Designing a minibinder against a Ranunculaceae lipid transfer family protein

A lone tryptophan marks this site, sitting on a helix among hydrophobic and acidic neighbours. It belongs to the target, a bifunctional inhibitor/plant lipid transfer protein/seed storage helical domain-containing protein from the Ranunculaceae.

Target sequence: MAMVAIAMVGFFISNNQVLGQPGCSGDFGLLVEPCWNFVSKQGPMVRPSQECCSSVRSVNVGCVCKYMTDKDERVLSMQKIVYVAGFCGRPLAHGSRCGSYRVP

Starting binder, an 81-residue minibinder with three helices: SELEKEEEEVEEEEEKVTFDVKLAYIGLPESKRKEFLKYVEEKFREIEELASNPESSFEEIKEKLKSVLRELRAFSRKISQ

Backbone model:
């Protein structure tokens, strides 16, 4: 079993060095619990809950997309994130990227 | 197997906590990030201590991760005010 603390410390060091762009403003922590099941790679693509959409509408999801790493893409579906953003009224721009995924 | 499923559930909960920390971090003003990371380190140490105990079950570790997720959300909201 991989130890959570070791992986998480390495994650922070790597992200601080790689991303280097703390330009997002907003309470992005609100996204995780209500939206996880709608953007996880596990399971089918389904319409997000009202709770998830409330959180999505309160933050700049496009900014979150700039911080997606290869590790994040192994567990979260960028296609589902783009779908959820559009469904919740915050469609991402054509041709922009969420991680490695180009928005249609 | 049943043990593989329990391990996968713990791993998924770890991923949620990791991602929540990242999202909270990038959304905090720069002046609050050090305080947030110090709190995160304390919570991660608690998880590590629980997980290193040979008597801990996967269910106990999973529940601790869920509790930490809630605590991290509450703390990040508090320091954002």
């Amino acid at each position: 079993m991989a130890m959570v603390a070791i992986a998480m410390v390495g994650f922070f060091i790597s992200n601080n060095q790689v991303l280097g762009q703390p330009g997002c403003s907003g309470d992005f922590g609100l996204l995780v619990e209500p939206c996880w099941n709608f953007v996880s790679k596990q399971g089918p693509m389904v319409r997000p809950s009202q709770e998830c959409c409330s959180s999505v509408r309160s933050v700049n999801v496009g900014c979150v997309c700039k911080y997606m790493t290869d590790k994040d893409e192994r567990v979260l579906s960028m296609q589902k994130i783009v779908y959820v953003a559009g469904f919740c009224g915050r469609p991402l721009a054509h041709g922009s990227r969420c991680g490695s995924y180009r928005v249609p | 197997s049943e043990l593989e499923k329990e391990e996968e559930e713990v791993e998924e909960e770890e991923e949620k906590v990791t991602f929540d920390v990242k999202l909270a971090y990038i959304g905090l003003p720069e002046s609050k990030r050090k305080e947030f990371l110090k709190y995160v380190e304390e919570k991660f140490r608690e998880i590590e201590e629980l997980a290193s105990n040979p008597e801990s079950s996967f269910e106990e570790i999973k529940e601790k991760l869920k509790s930490v997720l809630r605590e991290l959300r509450a703390f990040s909201r508090k320091i954002s005010q």

Nothing here is measured: the structures are predicted, and every effect reflects a computed assessment of the interface. Each mutant is compared with the working design, the best so far, which changes only when a mutant improves on it. Substitutions are always in the binder, and the residues they touch belong to the target.

What does L65A do in helix 3, where Leu65 has no steady target contact? Computed binding goes down, and the mutant cannot be placed reliably. The leucine may support the binder's own fold.

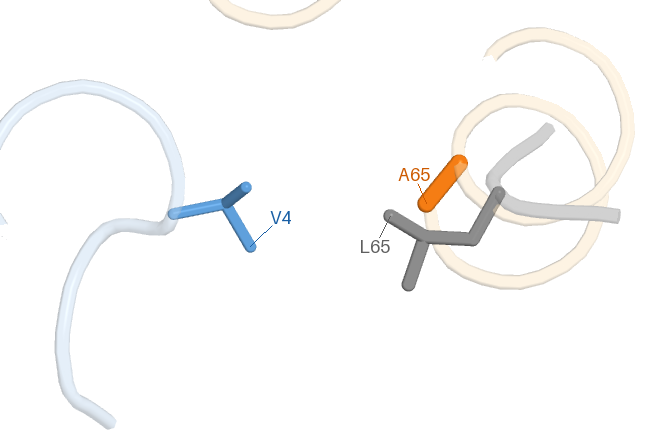
L65A laid onto the earlier pose near Val4, with the old side chain gray, the new one orange and target residues blue. The close-ups each come from a single predicted structure, whose polar contacts are dashed; the text goes by what most predictions agree on, which may be fewer bonds.

How about K16Q, L65S and R77H together? Lys16 rests on Trp36, Leu65 has no steady partner, and Arg77 grazes Asp27 and Leu30. Computed binding falls steeply, leaving no dependable pose. Losing Leu65 may contribute again, but the effects cannot be separated.

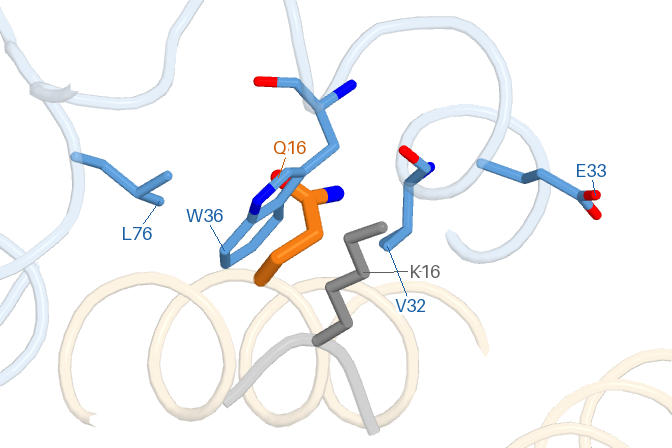
K16Q laid onto the earlier pose, with Val32, Glu33, Trp36 and Leu76.

What follows from E48Y in helix 2, where Glu48 lacks a steady contact? Computed binding holds level. The tyrosine only brushes Ala5, probably burying too little surface to matter.

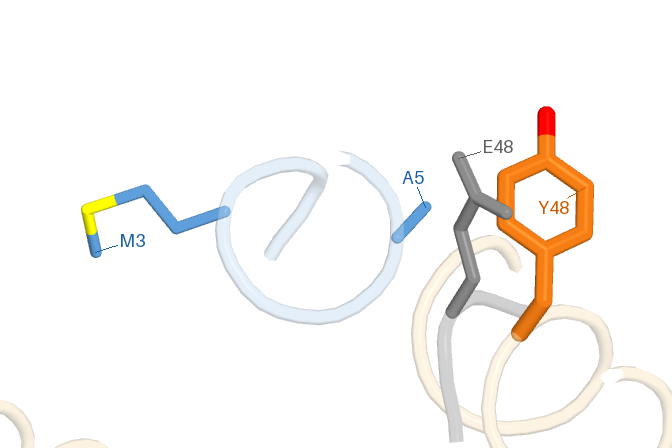
E48Y with target Met3 and Ala5.

And R33L, replacing a helix 2 arginine that just reaches Pro22? Computed binding goes far down, and the pose becomes uncertain. So faint a contact does not explain the loss.

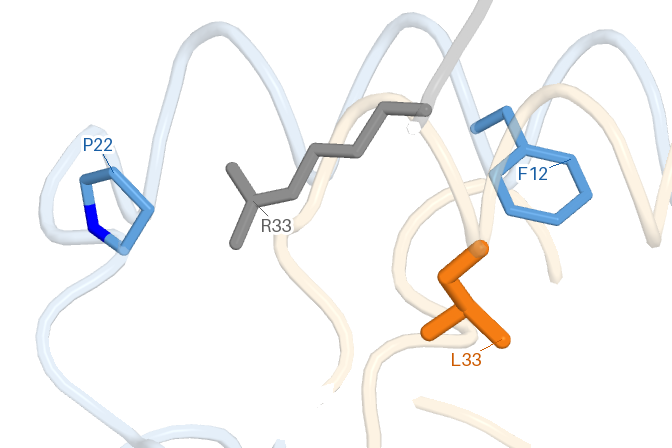
R33L laid onto the earlier pose, with Phe12 and Pro22.

What does F58Y do to a helix 3 ring lying against Met1? Computed binding hardly moves. Tyrosine keeps the contact, so the added hydroxyl seems to make little difference.

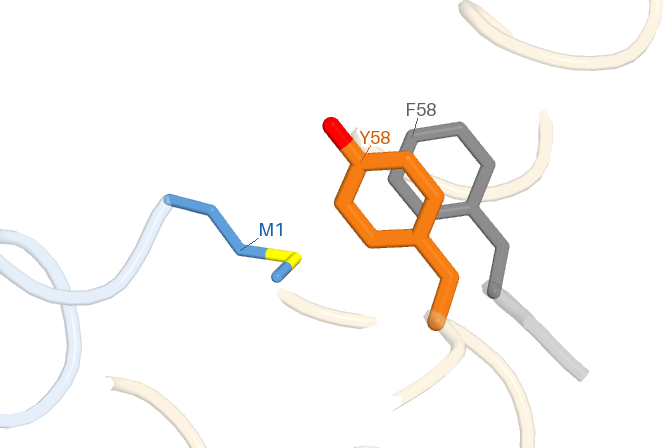
F58Y with target Met1.

In helix 1, Glu14 leans on Val4, so what comes of E14S? Computed binding is about the same. Serine scarcely reaches Val4, while binder Arg73 gains Gly29 and binder Leu23 loses Leu31. The glutamate's contact appears dispensable here.

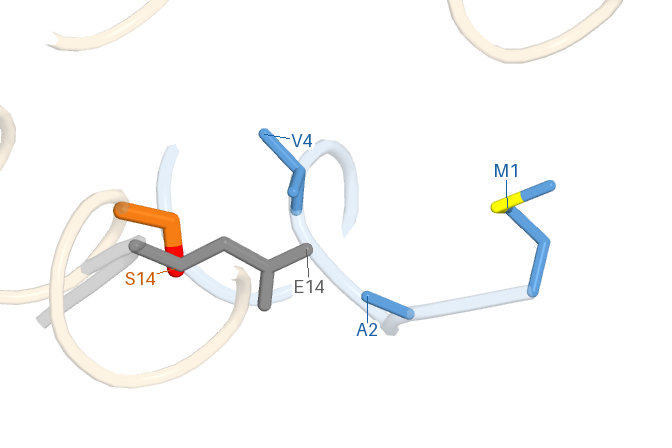
E14S with target Met1, Ala2 and Val4.

What about L23W, at a helix 1 leucine nestled among Phe28, Leu31 and Val64? Computed binding drops sharply, with no reliable placement. The indole is probably too large for this hydrophobic pocket.

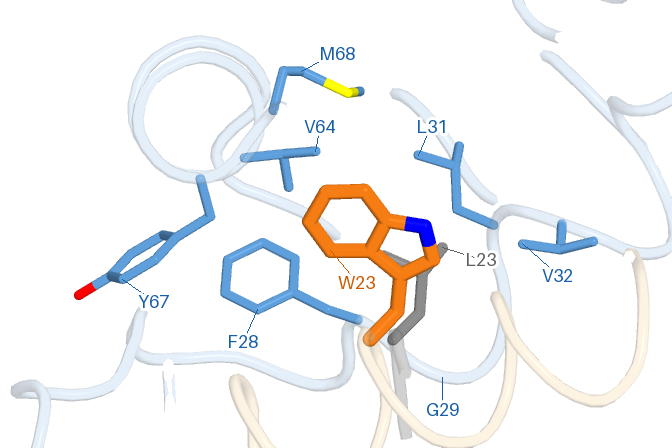
L23W with target Phe28, Leu31, Val64 and their neighbours.

How do F19W, Y25I and E48I fare? Phe19 in helix 1 meets Trp36, Met68, Asp72 and Leu76, while Tyr25 and Glu48 have no steady partners. Computed binding goes down heavily, and the pose is unresolved. Crowding at position 19 is plausible, though any of the three could be responsible.

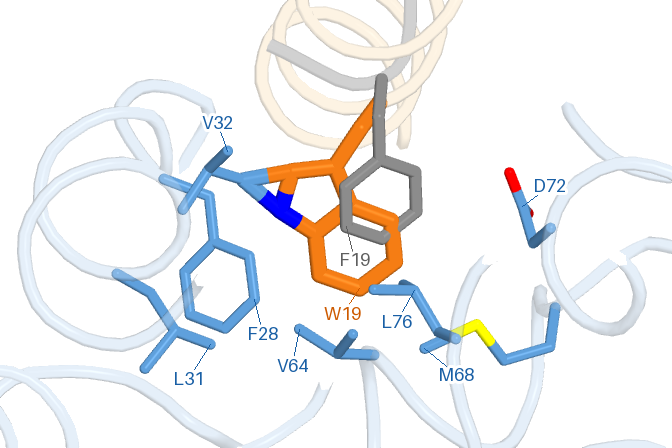
F19W with target Val32, Met68, Asp72, Leu76 and nearby residues.

What of F19L, A24L and L37K, changing that same phenylalanine and two residues without steady contacts, Ala24 in helix 1 and Leu37 in helix 2? Computed binding goes up, and all three enter the working design. Leu19 fits against Val32, Trp36 and Leu76, Leu24 meets Gly29, and Lys37 lies along Phe12. Binder Val40 also reaches Phe12, and binder Lys22 hydrogen-bonds to Asn15. Broader coverage of the target's N-terminal segment may help, but no single substitution can claim the gain.

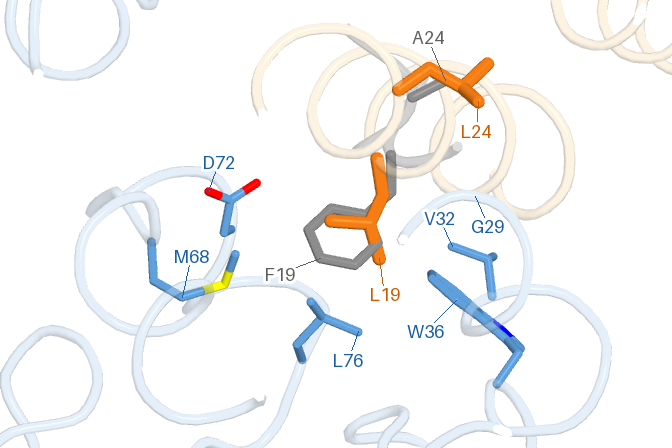
F19L and A24L with target Gly29, Val32, Trp36 and Leu76.

What happens with E12G and R45Y? Glu12 in helix 1 lies against Trp36, and Arg45 in helix 2 skims Val9. There is a large fall in computed binding. Neither replacement holds a contact, and binder Glu15 loses Trp36 and Val75. Glycine may loosen the helix beside the tryptophan, though the tyrosine could share the blame.

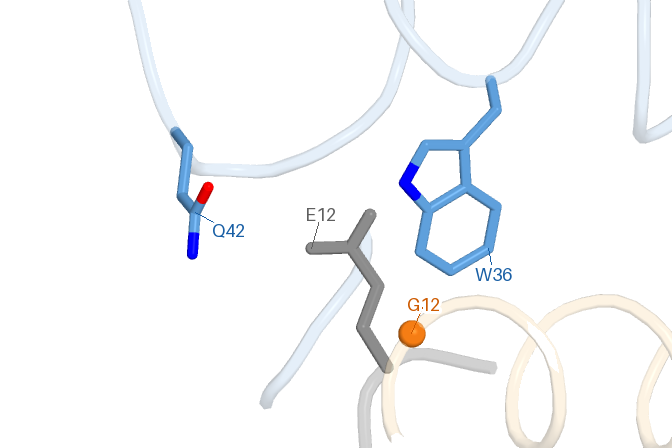
E12G with target Trp36 and Gln42.

And I61Y with R77H, both in helix 3? Ile61 now grazes Ala2 and Ile6, while Arg77 forms a salt bridge with Asp27. Computed binding goes down. Tyr61 reaches Met1, but His77 finds no partner, and binder Lys22 loses Asn15. Shorter and mostly uncharged, histidine is a poor stand-in in a salt bridge, which may explain part of this joint result.

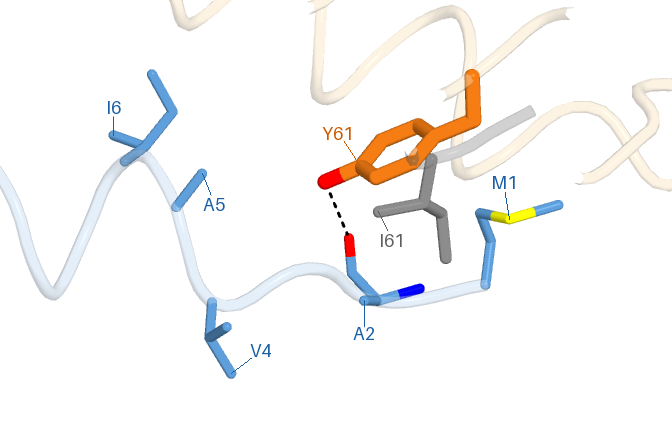
I61Y with target Met1, Ala2 and Ile6.

What does E8R bring to helix 1, where Glu8 has no steady partner? Computed binding rises, and the working design takes on Arg8. It only brushes Gln42, while binder Glu14 gains a hydrogen bond to the Ala7 backbone. The contacts explain little, though the arginine might ease repulsion within this glutamate-rich helix.

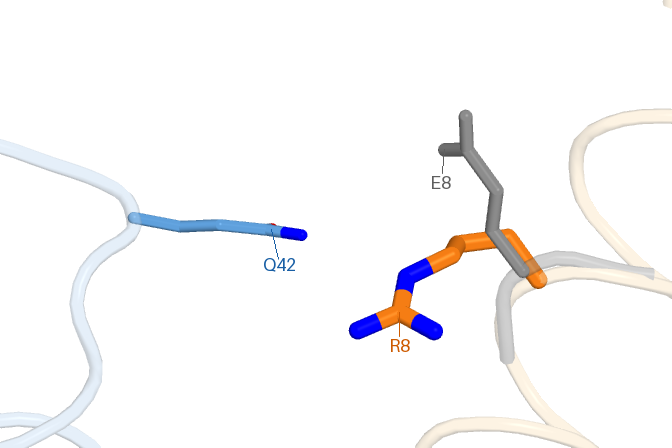
E8R with target Gln42.

Phe44 in helix 2 now sits against Met8 and Phe11, so how does F44W do? Down goes computed binding. Tryptophan meets Val9 instead, while binder Val17 loses Met8 and binder Val21 loses Phe11. The bigger ring seems to displace the target's hydrophobic segment.

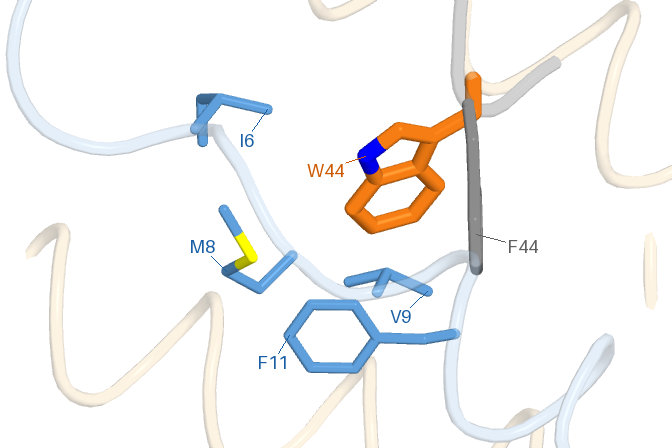
F44W with target Ile6, Met8, Val9 and Phe11.

What about T18F, E48K and R73H? Thr18 in helix 1 touches Met8 and Phe11. Glu48 now lies along Ile6, Ala7 and Val9, hydrogen-bonding to the backbone of Met8 and Val9, and Arg73 in helix 3 bonds to the Gly29 backbone. Computed binding plunges. The pose shifts: Phe18 meets Ala7 and Met8, Lys48 touches only Ala5, and His73 keeps Gly29. Lysine cannot accept backbone hydrogen bonds as glutamate does, which is one possible cause.

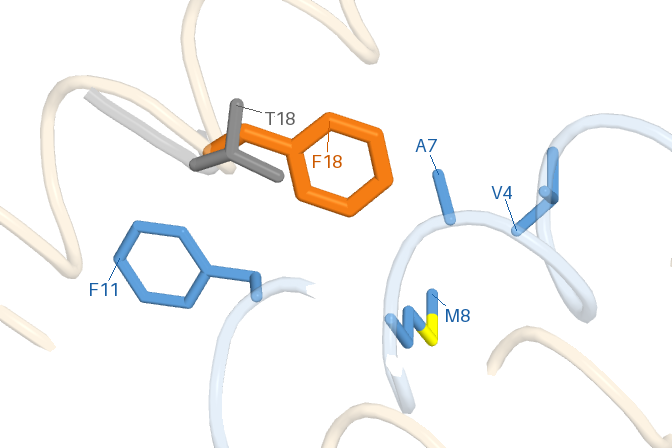
T18F with target Val4, Ala7, Met8 and Phe11.

How does R33K fare, with Arg33 lightly touching Leu19, Gln21, Pro22 and Gly23? Computed binding is essentially unchanged. Lysine holds no steady contact. Given the earlier leucine result, charge or polarity may matter more here than touching the target.

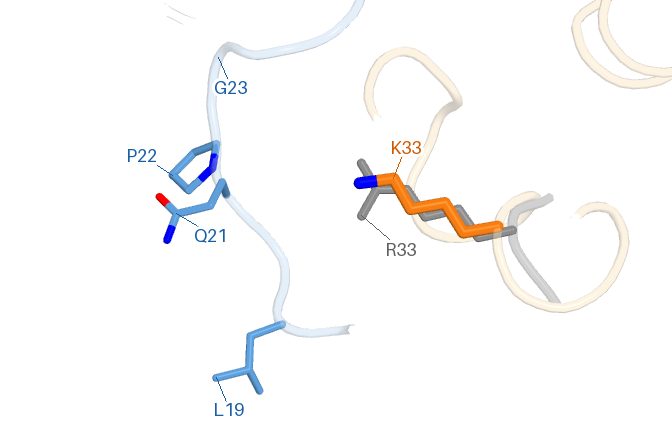
R33K with target Leu19, Gln21, Pro22 and Gly23.

What does R73H do alone, replacing the arginine bonded to the Gly29 backbone? Computed binding goes down, though less than in the triple mutant containing it. Histidine keeps that bond and rests against Gly29, yet binder contacts with Ala7 and Asn15 disappear. Arginine's reach and charge may suit this acidic neighbourhood better.

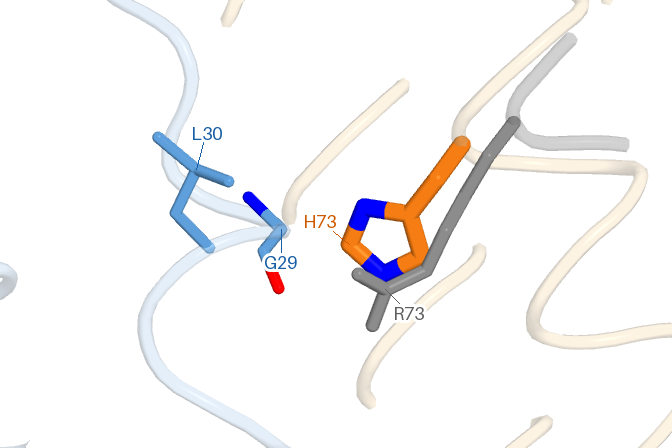
R73H with target Gly29 and Leu30.

And T18I with D20L in helix 1, where Thr18 touches Met8 and Phe11, and Asp20 touches Val32? Computed binding climbs, so both join the working design. Ile18 lies against Phe11, Leu20 covers Gly29 and Val32, and binder Lys16 gains a salt bridge with Glu33, although binder Glu13 also nears that like charge. The pair probably helps by matching nonpolar surfaces with nonpolar side chains.

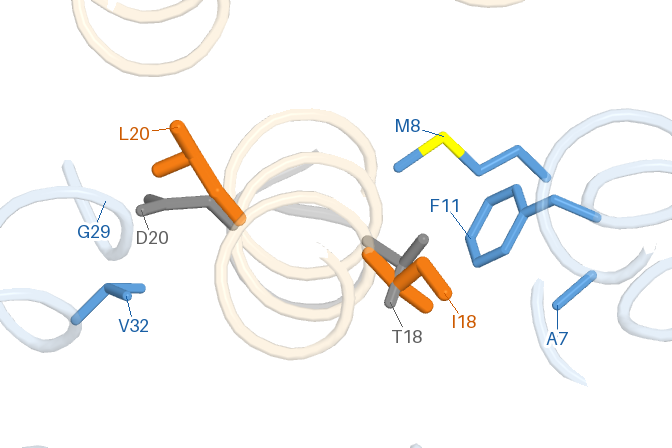
T18I and D20L with target Met8, Phe11, Gly29 and Val32.

What comes of E15Y, at a helix 1 glutamate touching Trp36 and Val75? Computed binding declines. Tyrosine keeps both partners, adds Leu76 and hydrogen-bonds to Asp72, but binder Leu19 loses Trp36, and binder Lys22 loses Phe11 and Asn15. The ring apparently gains contacts at its neighbours' expense.

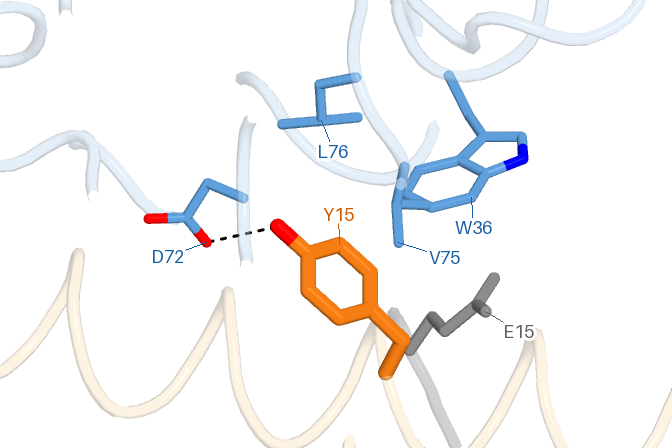
E15Y with target Trp36, Asp72, Val75 and Leu76.

What does L69F do in helix 3, where Leu69 only skims Glu33? Computed binding goes up, and Phe69 is kept. The ring settles against Val32 and Glu33, probably filling space the leucine leaves open, although binder Glu12 loses a hydrogen bond to Trp36 and binder Leu24 loses Gly29.

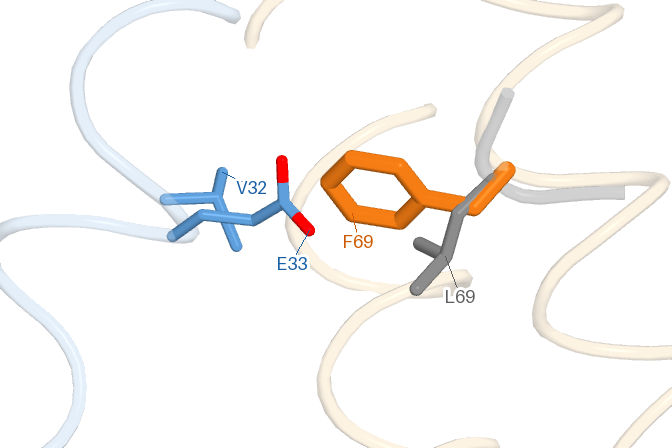
L69F with target Val32 and Glu33.

This mutant is the best design overall, carrying E8R, T18I, F19L, D20L, A24L, L37K and L69F. Its computed binding is far above the starting design's, and its interface is predicted with confidence.

Final sequence: SELEKEEREVEEEEEKVILLVKLLYIGLPESKRKEFKKYVEEKFREIEELASNPESSFEEIKEKLKSVFRELRAFSRKISQ

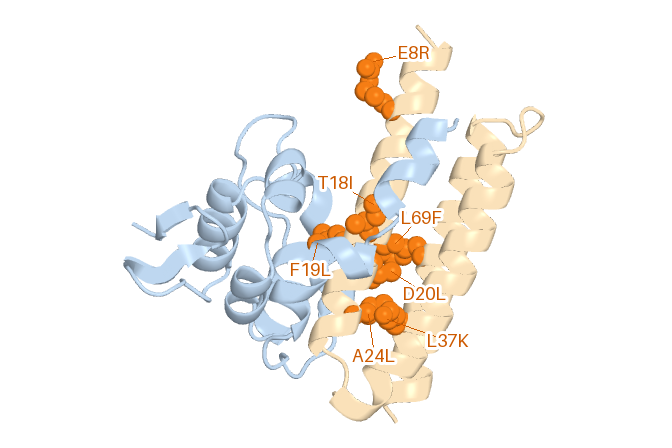
The final complex, with the target pale blue, the binder pale orange and the changed side chains as orange spheres.

What does this target want from a binder? The predictions favor a hydrophobic face on helix 1, with leucines at binder positions 19, 20 and 23 covering target Phe28, Gly29, Val32, Trp36, Val64 and Leu76, and Phe69 adding cover from helix 3. Binder Val17, Ile18, Val21, Tyr25, Val40 and Phe44 supply nonpolar surface for target Met8, Phe11 and Phe12. Long charged side chains suit the margins: binder Glu12, Glu15 and Lys16 lie against Trp36, while binder Lys22, Arg73 and Arg77 pair with target Asp72, Glu33 and Asp27, respectively.

The predictions also favor keeping binder Leu65 and a basic residue at 33, despite their scant contact with the target. They argue against tryptophan at 23 or 44, tyrosine at 15 and histidine at 73, and, less certainly, against glycine at 12 or tryptophan at 19. Extra bulk appears useful only where there is room for it.